# Fitting a minibinder to a helix-turn-helix regulator

How do you grip a surface that is both acidic and greasy? Carboxylates invite positive partners, while the nonpolar patches beside them invite side chains that shut out water. That is the problem posed by our target, a helix-turn-helix transcriptional regulator from Pseudomonadota.

Here is the target sequence: MNTIQTFKTPSGDEMVVLPRADYDRLVAAAEDAIDAATAKKIMARISSGEEEVFPLEVVKRLAEEAESPIKIFREYRSLSQADLASKIGASTIYISQIETGRRTGSAKVLRKIANALNIDLDDLVSSAV

And here is our starting binder, 63 residues long: MKLSKEELKKLIKKFPREIRIAFKIALEGGVKAKSDFKKIKKNKAAKKLLLEIIDFVLREKKQ

Every structure and outcome you will meet is computed, with nothing measured. Each trial changes the parent sequence, meaning the best binder so far, and is compared with it.

## 1. Position 54

We begin with isoleucine 54 to tyrosine. In the binder's fourth helix, Ile54 rests against target Leu56, Val59 and Lys60. This change yields a looser predicted binder, so we set it aside.

Tyr54 hydrogen-bonds to target Glu57 but leaves Val59, and binder Asp55 loses its salt bridge to target Lys60. The ring may be too bulky for the helix to sit as before.

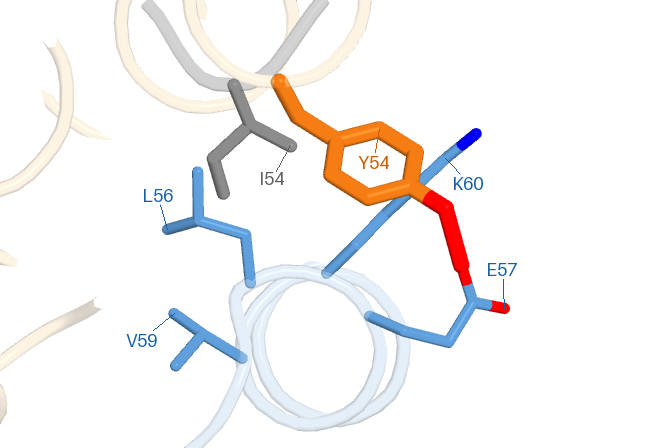
Isoleucine 54 to tyrosine beside Leu56, Glu57, Val59 and Lys60, with the old side chain gray, the new one orange and target residues blue. Here and below, any dashes link polar atoms that lie close in one sampled model; only those that persist from model to model count as bonds in the text.

## 2. Position 32

Now take lysine 32 to methionine. This loop residue makes a backbone hydrogen bond with target Phe54 and touches Val59. When you put methionine here, predicted affinity rises, and we have a new parent sequence.

Both contacts survive, while binder Phe37 shifts from target Asp123 to Ala63. Methionine probably suits the nonpolar Val59 because it offers lysine's reach without the charge.

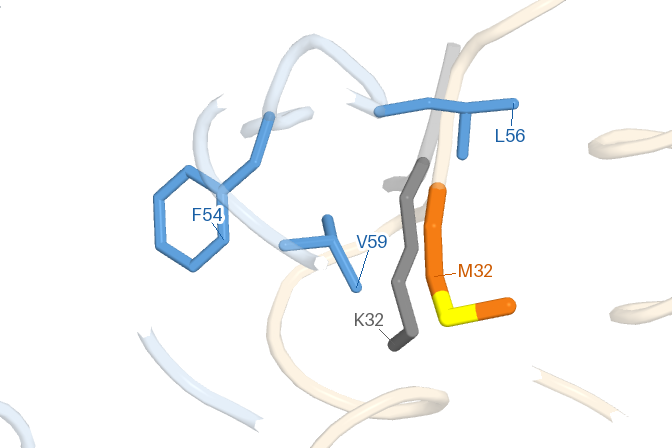
Lysine 32 to methionine, with target Phe54, Leu56 and Val59.

## 3. Positions 21 and 50

We pair isoleucine 21 to valine with leucine 50 to tyrosine. Ile21, in the second helix, meets target Asp35, Thr38 and Ala39; Leu50, in the fourth, meets Val59. In summary, the pair is a predicted setback, and we drop it.

Val21 keeps the same partners. Tyr50 adds target Leu56, but binder Phe37 loses target Ala63. Crowding by the ring is plausible, though this trial cannot separate the changes.

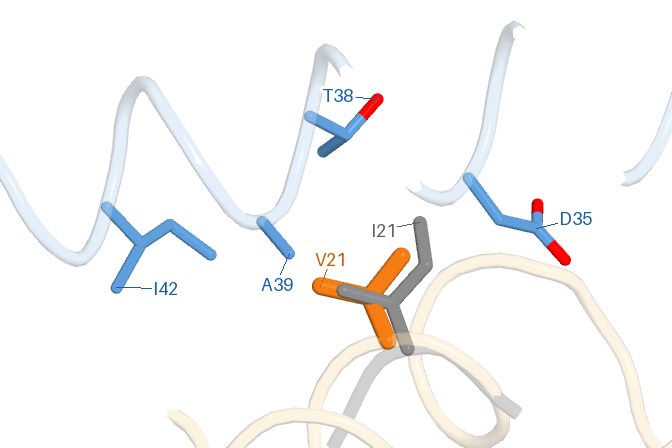
Isoleucine 21 to valine, with target Asp35, Thr38, Ala39 and Ile42.

## 4. Position 38

Consider lysine 38 to histidine, in the third helix, where the lysine forms salt bridges with target Asp122 and Asp123. Under this variant, interaction with the target is predicted to be unaffected. The parent sequence stays.

His38 hydrogen-bonds to Asp123 instead. Perhaps water competes so well for these carboxylates that the salt bridges add little.

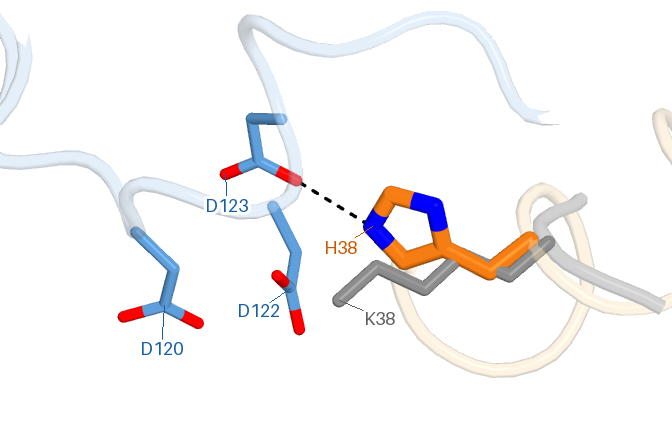
Lysine 38 to histidine, with target Asp120, Asp122 and Asp123.

## 5. Positions 17 and 41

Here we combine arginine 17 to asparagine with lysine 41 to leucine. Arg17, in the second helix, pairs with target Asp35; Lys41, in the third, only grazes Ser127. The result is a binder computed to be equivalent to the parent sequence, which we retain.

Asn17 hydrogen-bonds to target Thr38, and Leu41 finds Ala63. These contacts may offset the lost salt bridge, or neither position may matter much.

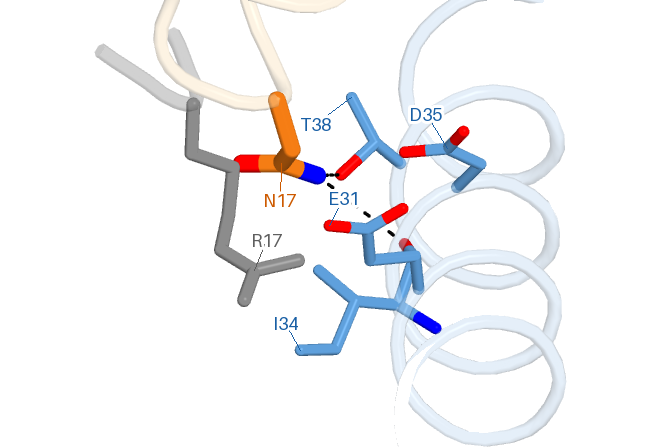
Arginine 17 to asparagine, with target Glu31, Ile34, Asp35 and Thr38.

## 6. Position 50

What about leucine 50 to phenylalanine, on its own? The leucine lies against target Val59. With this change, modelled affinity falls, so leucine stays.

Phe50 reaches target Leu56 as well, but binder Ile54 loses Val59. Together with the tyrosine variant, this suggests that a ring here disturbs neighbouring packing.

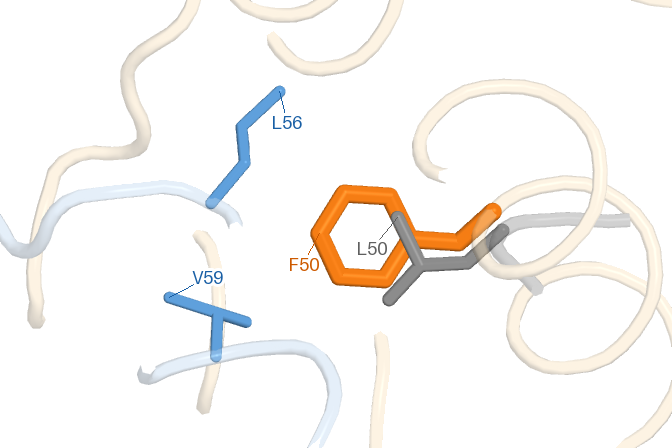
Leucine 50 to phenylalanine, with target Leu56 and Val59.

## 7. Positions 26 and 37

We try alanine 26 to asparagine with phenylalanine 37 to aspartate. Ala26, in the second helix, touches target Leu56; Phe37, in the third, covers Val59, Leu62 and Ala63. The computed verdict is a setback, and neither change is kept.

Asn26 hardly reaches Leu56. Asp37 abandons the nonpolar patch and sits near target Asp123, while binder Lys38 loses its bridge to target Asp122. Lost packing and charge repulsion are likely causes, though we cannot apportion the blame.

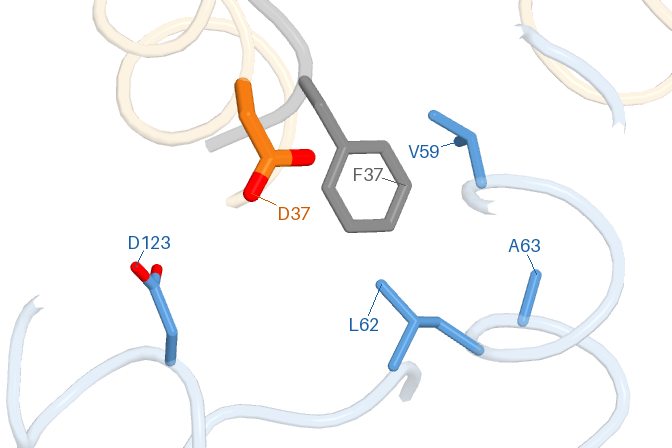
Phenylalanine 37 to aspartate, with target Val59, Leu62, Ala63 and Asp123.

## 8. Positions 34 and 38

Within the third helix, we make lysine 34 to leucine and lysine 38 to arginine. Lys34 touches target Phe54, bridges to Asp120 and Asp123, and makes a backbone hydrogen bond with Glu52. Lys38 bridges to Asp122 and Asp123. Under this variant, interaction is predicted to be favoured, and it becomes the parent sequence.

Leu34 gives up those polar bonds and nestles among target Phe54, Phe73, Ile119 and Asp123. Arg38 lies along Asp120 and still pairs with Asp123. Filling a largely nonpolar pocket is an attractive explanation, but the changes arrive together.

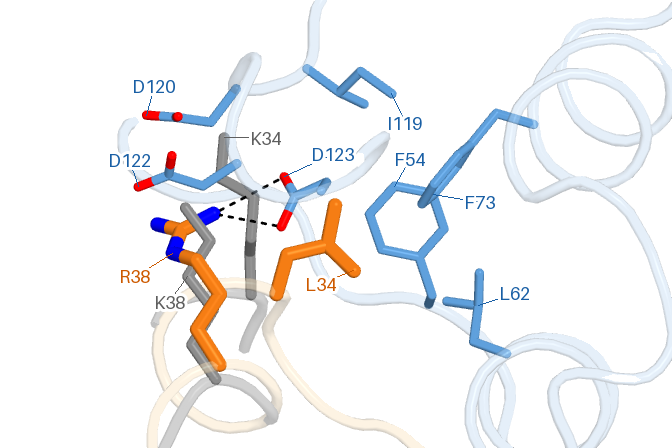
Lysine 34 to leucine and lysine 38 to arginine, with target Phe54, Leu62, Phe73, Ile119, Asp120, Asp122 and Asp123.

## 9. Position 38

Take arginine 38 to glutamine, replacing a residue that touches target Asp120 and pairs with Asp123. This yields a binder predicted to match the parent sequence, so arginine remains.

Gln38 hydrogen-bonds to Asp123. Charge here seems optional, which points indirectly to Leu34 as the source of the previous gain.

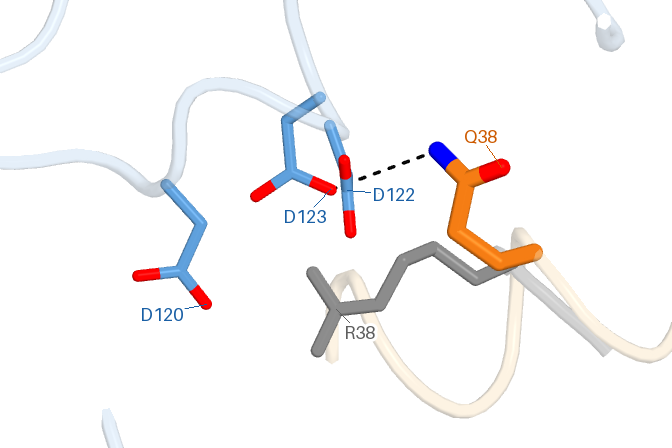
Arginine 38 to glutamine, with target Asp120, Asp122 and Asp123.

## 10. Positions 25 and 38

Now we have isoleucine 25 to alanine with arginine 38 to isoleucine. Ile25, in the second helix, contacts target Ala39, Ile42 and Met43; Arg38 meets Asp120 and Asp123. When you put both changes in, predicted affinity holds, and we keep the parent sequence.

Ala25 makes no lasting contact. Ile38 leans on target Asp123 and Ser126, and binder Lys41 hydrogen-bonds to the target backbone at Ser126 and Ser127. Compensation is possible, but the contacts do not settle why losing Ile25 is tolerated.

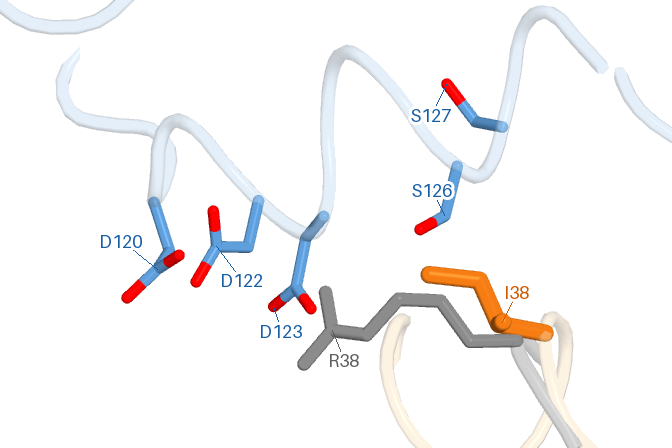
Arginine 38 to isoleucine, with target Asp120, Asp122, Asp123, Ser126 and Ser127.

## 11. Positions 21 and 33

We combine isoleucine 21 to valine with alanine 33 to arginine. Ile21 touches target Thr38 and Ala39, while Ala33, in the loop, skims Glu51, Glu52 and Val53. The summary is a predicted improvement, and both changes enter the parent sequence.

Arg33 lies against target Ile42 and forms a salt bridge with Glu51. Val21 adds target Asp35, and binder Arg17 and Arg20 now reach target Glu31. Arginine's long stem and charged tip plausibly suit this mixed surface, although valine may contribute too.

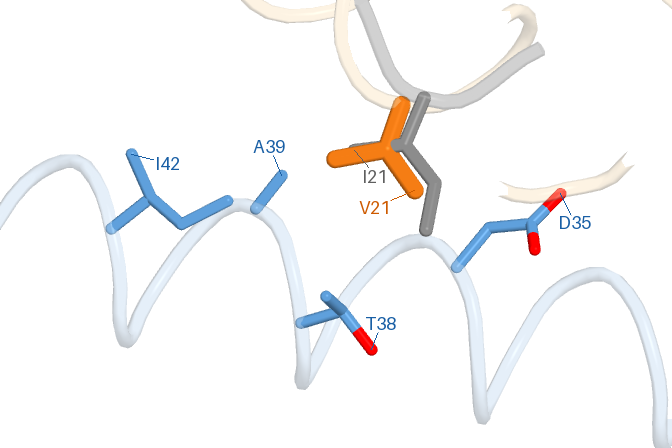
Isoleucine 21 to valine, with target Asp35, Thr38, Ala39 and Ile42.

## 12. Positions 17 and 55

Consider arginine 17 to histidine with aspartate 55 to glycine. Arg17 bridges to target Glu31 and Asp35 and touches Ile34; Asp55, in the fourth helix, pairs with Lys60. Interaction is expected to be unaffected under this variant, so we leave it behind.

His17 hydrogen-bonds to target Asp35 and touches Ile34 and Thr38, while Gly55 has no regular partner. The lost salt bridges appear to be worth little.

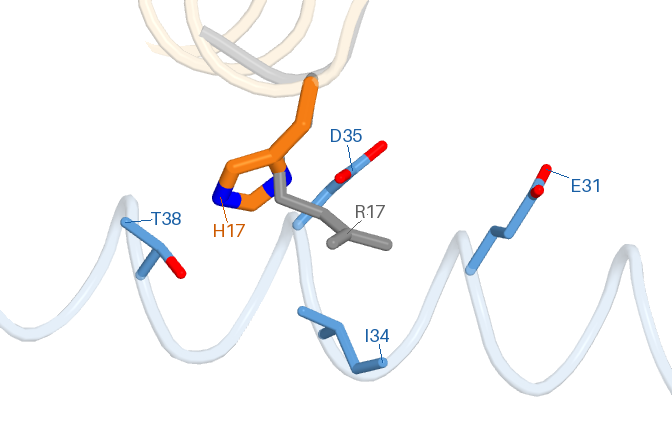
Arginine 17 to histidine, with target Glu31, Ile34, Asp35 and Thr38.

## 13. Position 17

Arginine 17 to serine tests that position alone, where arginine meets target Glu31, Ile34 and Asp35. The change yields a binder modelled as equivalent, and the parent sequence stands.

Ser17 only brushes Asp35, and binder Arg20 loses target Glu31. We can infer that this charged cluster supplies little net attraction.

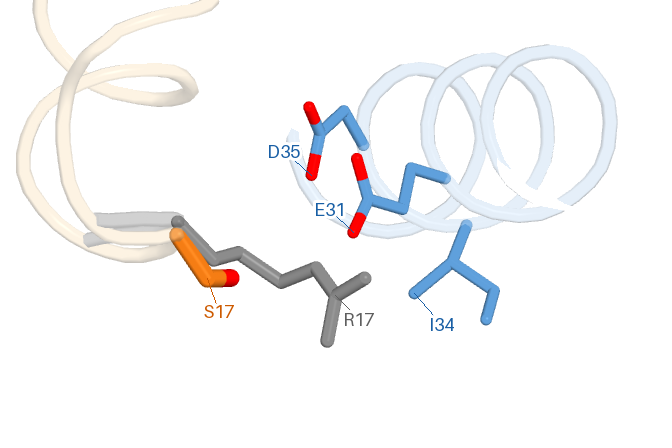
Arginine 17 to serine, with target Glu31, Ile34 and Asp35.

## 14. Positions 17 and 29

Here arginine 17 to serine comes with glycine 29 to asparagine. Arg17 has the same partners, and Gly29, in the second helix, just reaches target Met43. With both in place, computed affinity holds; neither is carried forward.

Ser17 again scarcely meets target Asp35, while Asn29 settles against Met43. A polar amide probably gains little from that nonpolar neighbour.

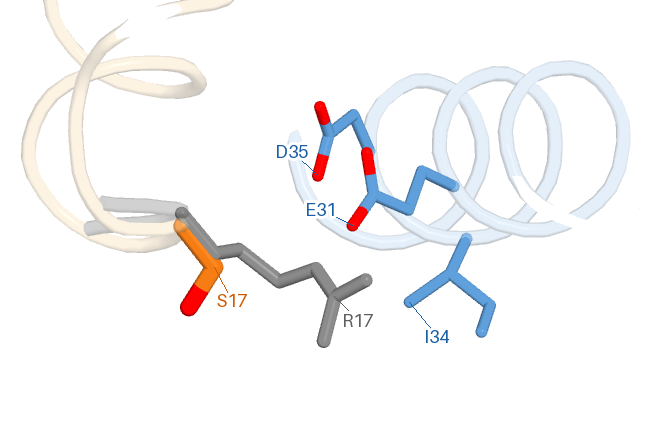
Arginine 17 to serine, with target Glu31, Ile34 and Asp35.

## 15. Positions 17 and 61

We pair arginine 17 to glutamine with lysine 61 to glutamine. Arg17 bridges to target Glu31 and Asp35, and Lys61, in the fourth helix, to Glu57. In summary, this is a neutral change by prediction, and the parent sequence stays.

Both glutamines make only glancing contact. Again, ion pairs seem expendable, perhaps because water readily replaces them.

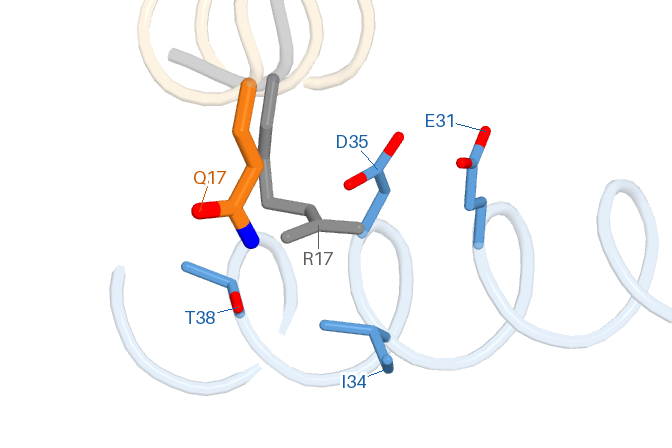
Arginine 17 to glutamine, with target Glu31, Ile34, Asp35 and Thr38.

## 16. Position 54

Take isoleucine 54 to valine, where the isoleucine contacts target Leu56, Val59 and Lys60. Under this variant, the modelled interaction is unaffected, and we retain isoleucine.

Val54 lets go of Val59, but binder Leu50 picks it up. The site apparently accommodates a slightly smaller side chain more easily than tyrosine's ring.

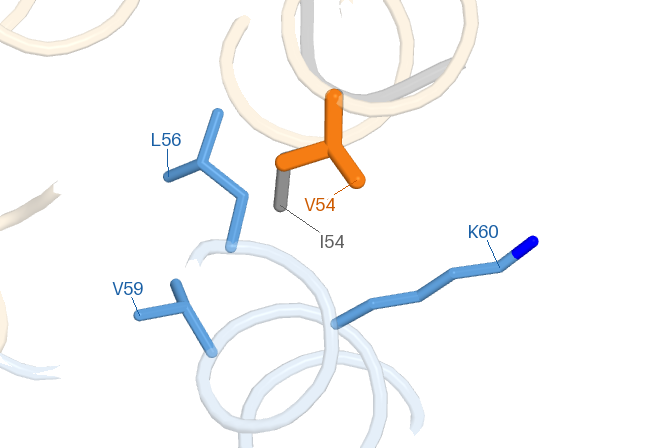
Isoleucine 54 to valine, with target Leu56, Val59 and Lys60.

## 17. Positions 33 and 34

Now try arginine 33 to glycine with leucine 34 to isoleucine. Arg33 engages target Ile42 and Glu51; Leu34 meets Phe54, Phe73, Ile119 and Asp123. Together, these changes yield a looser predicted binder, which we discard.

Gly33 loses the salt bridge, and binder Asp36 now sits near the like-charged target Glu51. Ile34 misses target Phe73 and Ile119, perhaps because it branches closer to the backbone. Either change could be responsible.

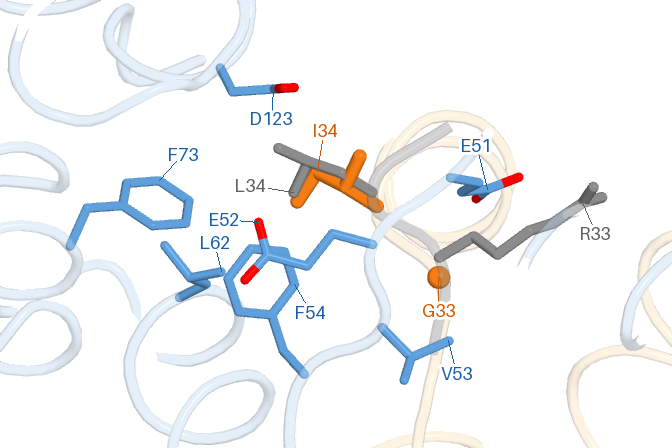
Leucine 34 to isoleucine and arginine 33 to glycine, with target Glu51, Glu52, Val53, Phe54, Leu62, Phe73 and Asp123.

## 18. Positions 34 and 47

We make leucine 34 to phenylalanine and lysine 47 to proline. Leu34 occupies the pocket by target Phe54 and Phe73. Lys47, in the fourth helix, hydrogen-bonds to the backbone of target Ala63 and pairs with Glu65. When you put these in, predicted affinity falls, so the parent sequence remains.

Phe34 leaves target Phe73 and Asp123 and reaches Glu52, Val53, Tyr76 and Arg77. Pro47 has no stable partner, and binder Gly30 loses its backbone bond to target Leu56. The ring may fit poorly, or proline may distort the helix.

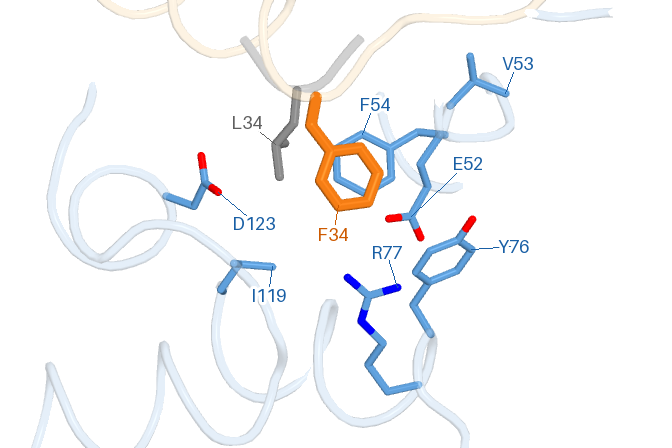
Leucine 34 to phenylalanine, with target Glu52, Val53, Phe54, Tyr76, Arg77, Ile119 and Asp123.

## 19. Positions 51 and 54

Consider leucine 51 to isoleucine with isoleucine 54 to valine, both in the fourth helix. Leu51 touches target Ala63, and Ile54 touches Leu56, Val59 and Lys60. The computed summary is a neutral change, and we adopt neither.

Ile51 largely withdraws from Ala63, and binder Leu50 again takes over target Val59 from position 54. This face seems able to absorb small aliphatic swaps.

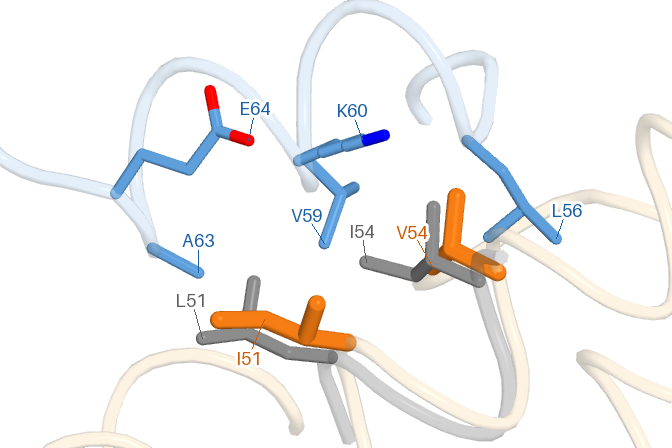
Isoleucine 54 to valine and leucine 51 to isoleucine, with target Leu56, Val59, Lys60, Ala63 and Glu64.

## What this target wants

Our best design comes from trial 11 and carries Val21, Met32, Arg33, Leu34 and Arg38. It is predicted to bind far better than the start, with a confidently modelled interface.

Here is its sequence: MKLSKEELKKLIKKFPREIRVAFKIALEGGVMRLSDFRKIKKNKAAKKLLLEIIDFVLREKKQ

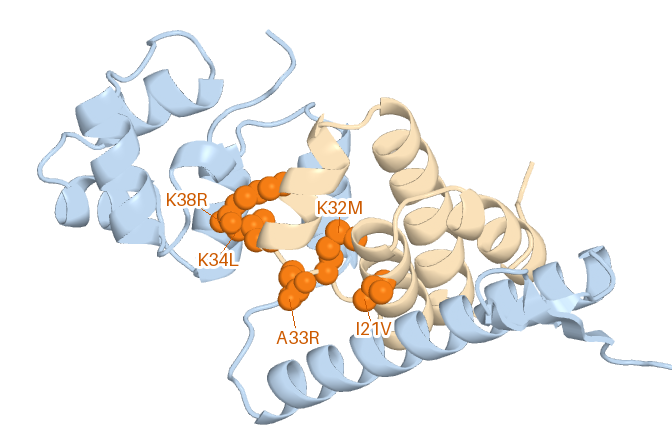
The final complex, with the target pale blue, the binder pale orange and side chains that differ from the start as orange spheres.

The predictions favour a snug nonpolar centre: binder Met32 against target Val59, Leu34 among target Phe54, Phe73 and Ile119, and Phe37 over target Val59, Leu62 and Ala63. Binder Gly30 and Met32 also form backbone hydrogen bonds with target Leu56 and Phe54, and binder Arg33 reaches target Ile42 and Glu51. Of these side chains, only methionine earns its place in a single change; the others are supported by paired changes.

The modelled charges at binder positions 17, 38, 55 and 61 are more negotiable. The predictions favour modest aliphatic side chains at 50 and 54, and argue against rings there. Less firmly, they warn against aspartate at 37, glycine at 33, proline at 47, and isoleucine or phenylalanine at 34. On this acidic target, they favour fitting the nonpolar patches first.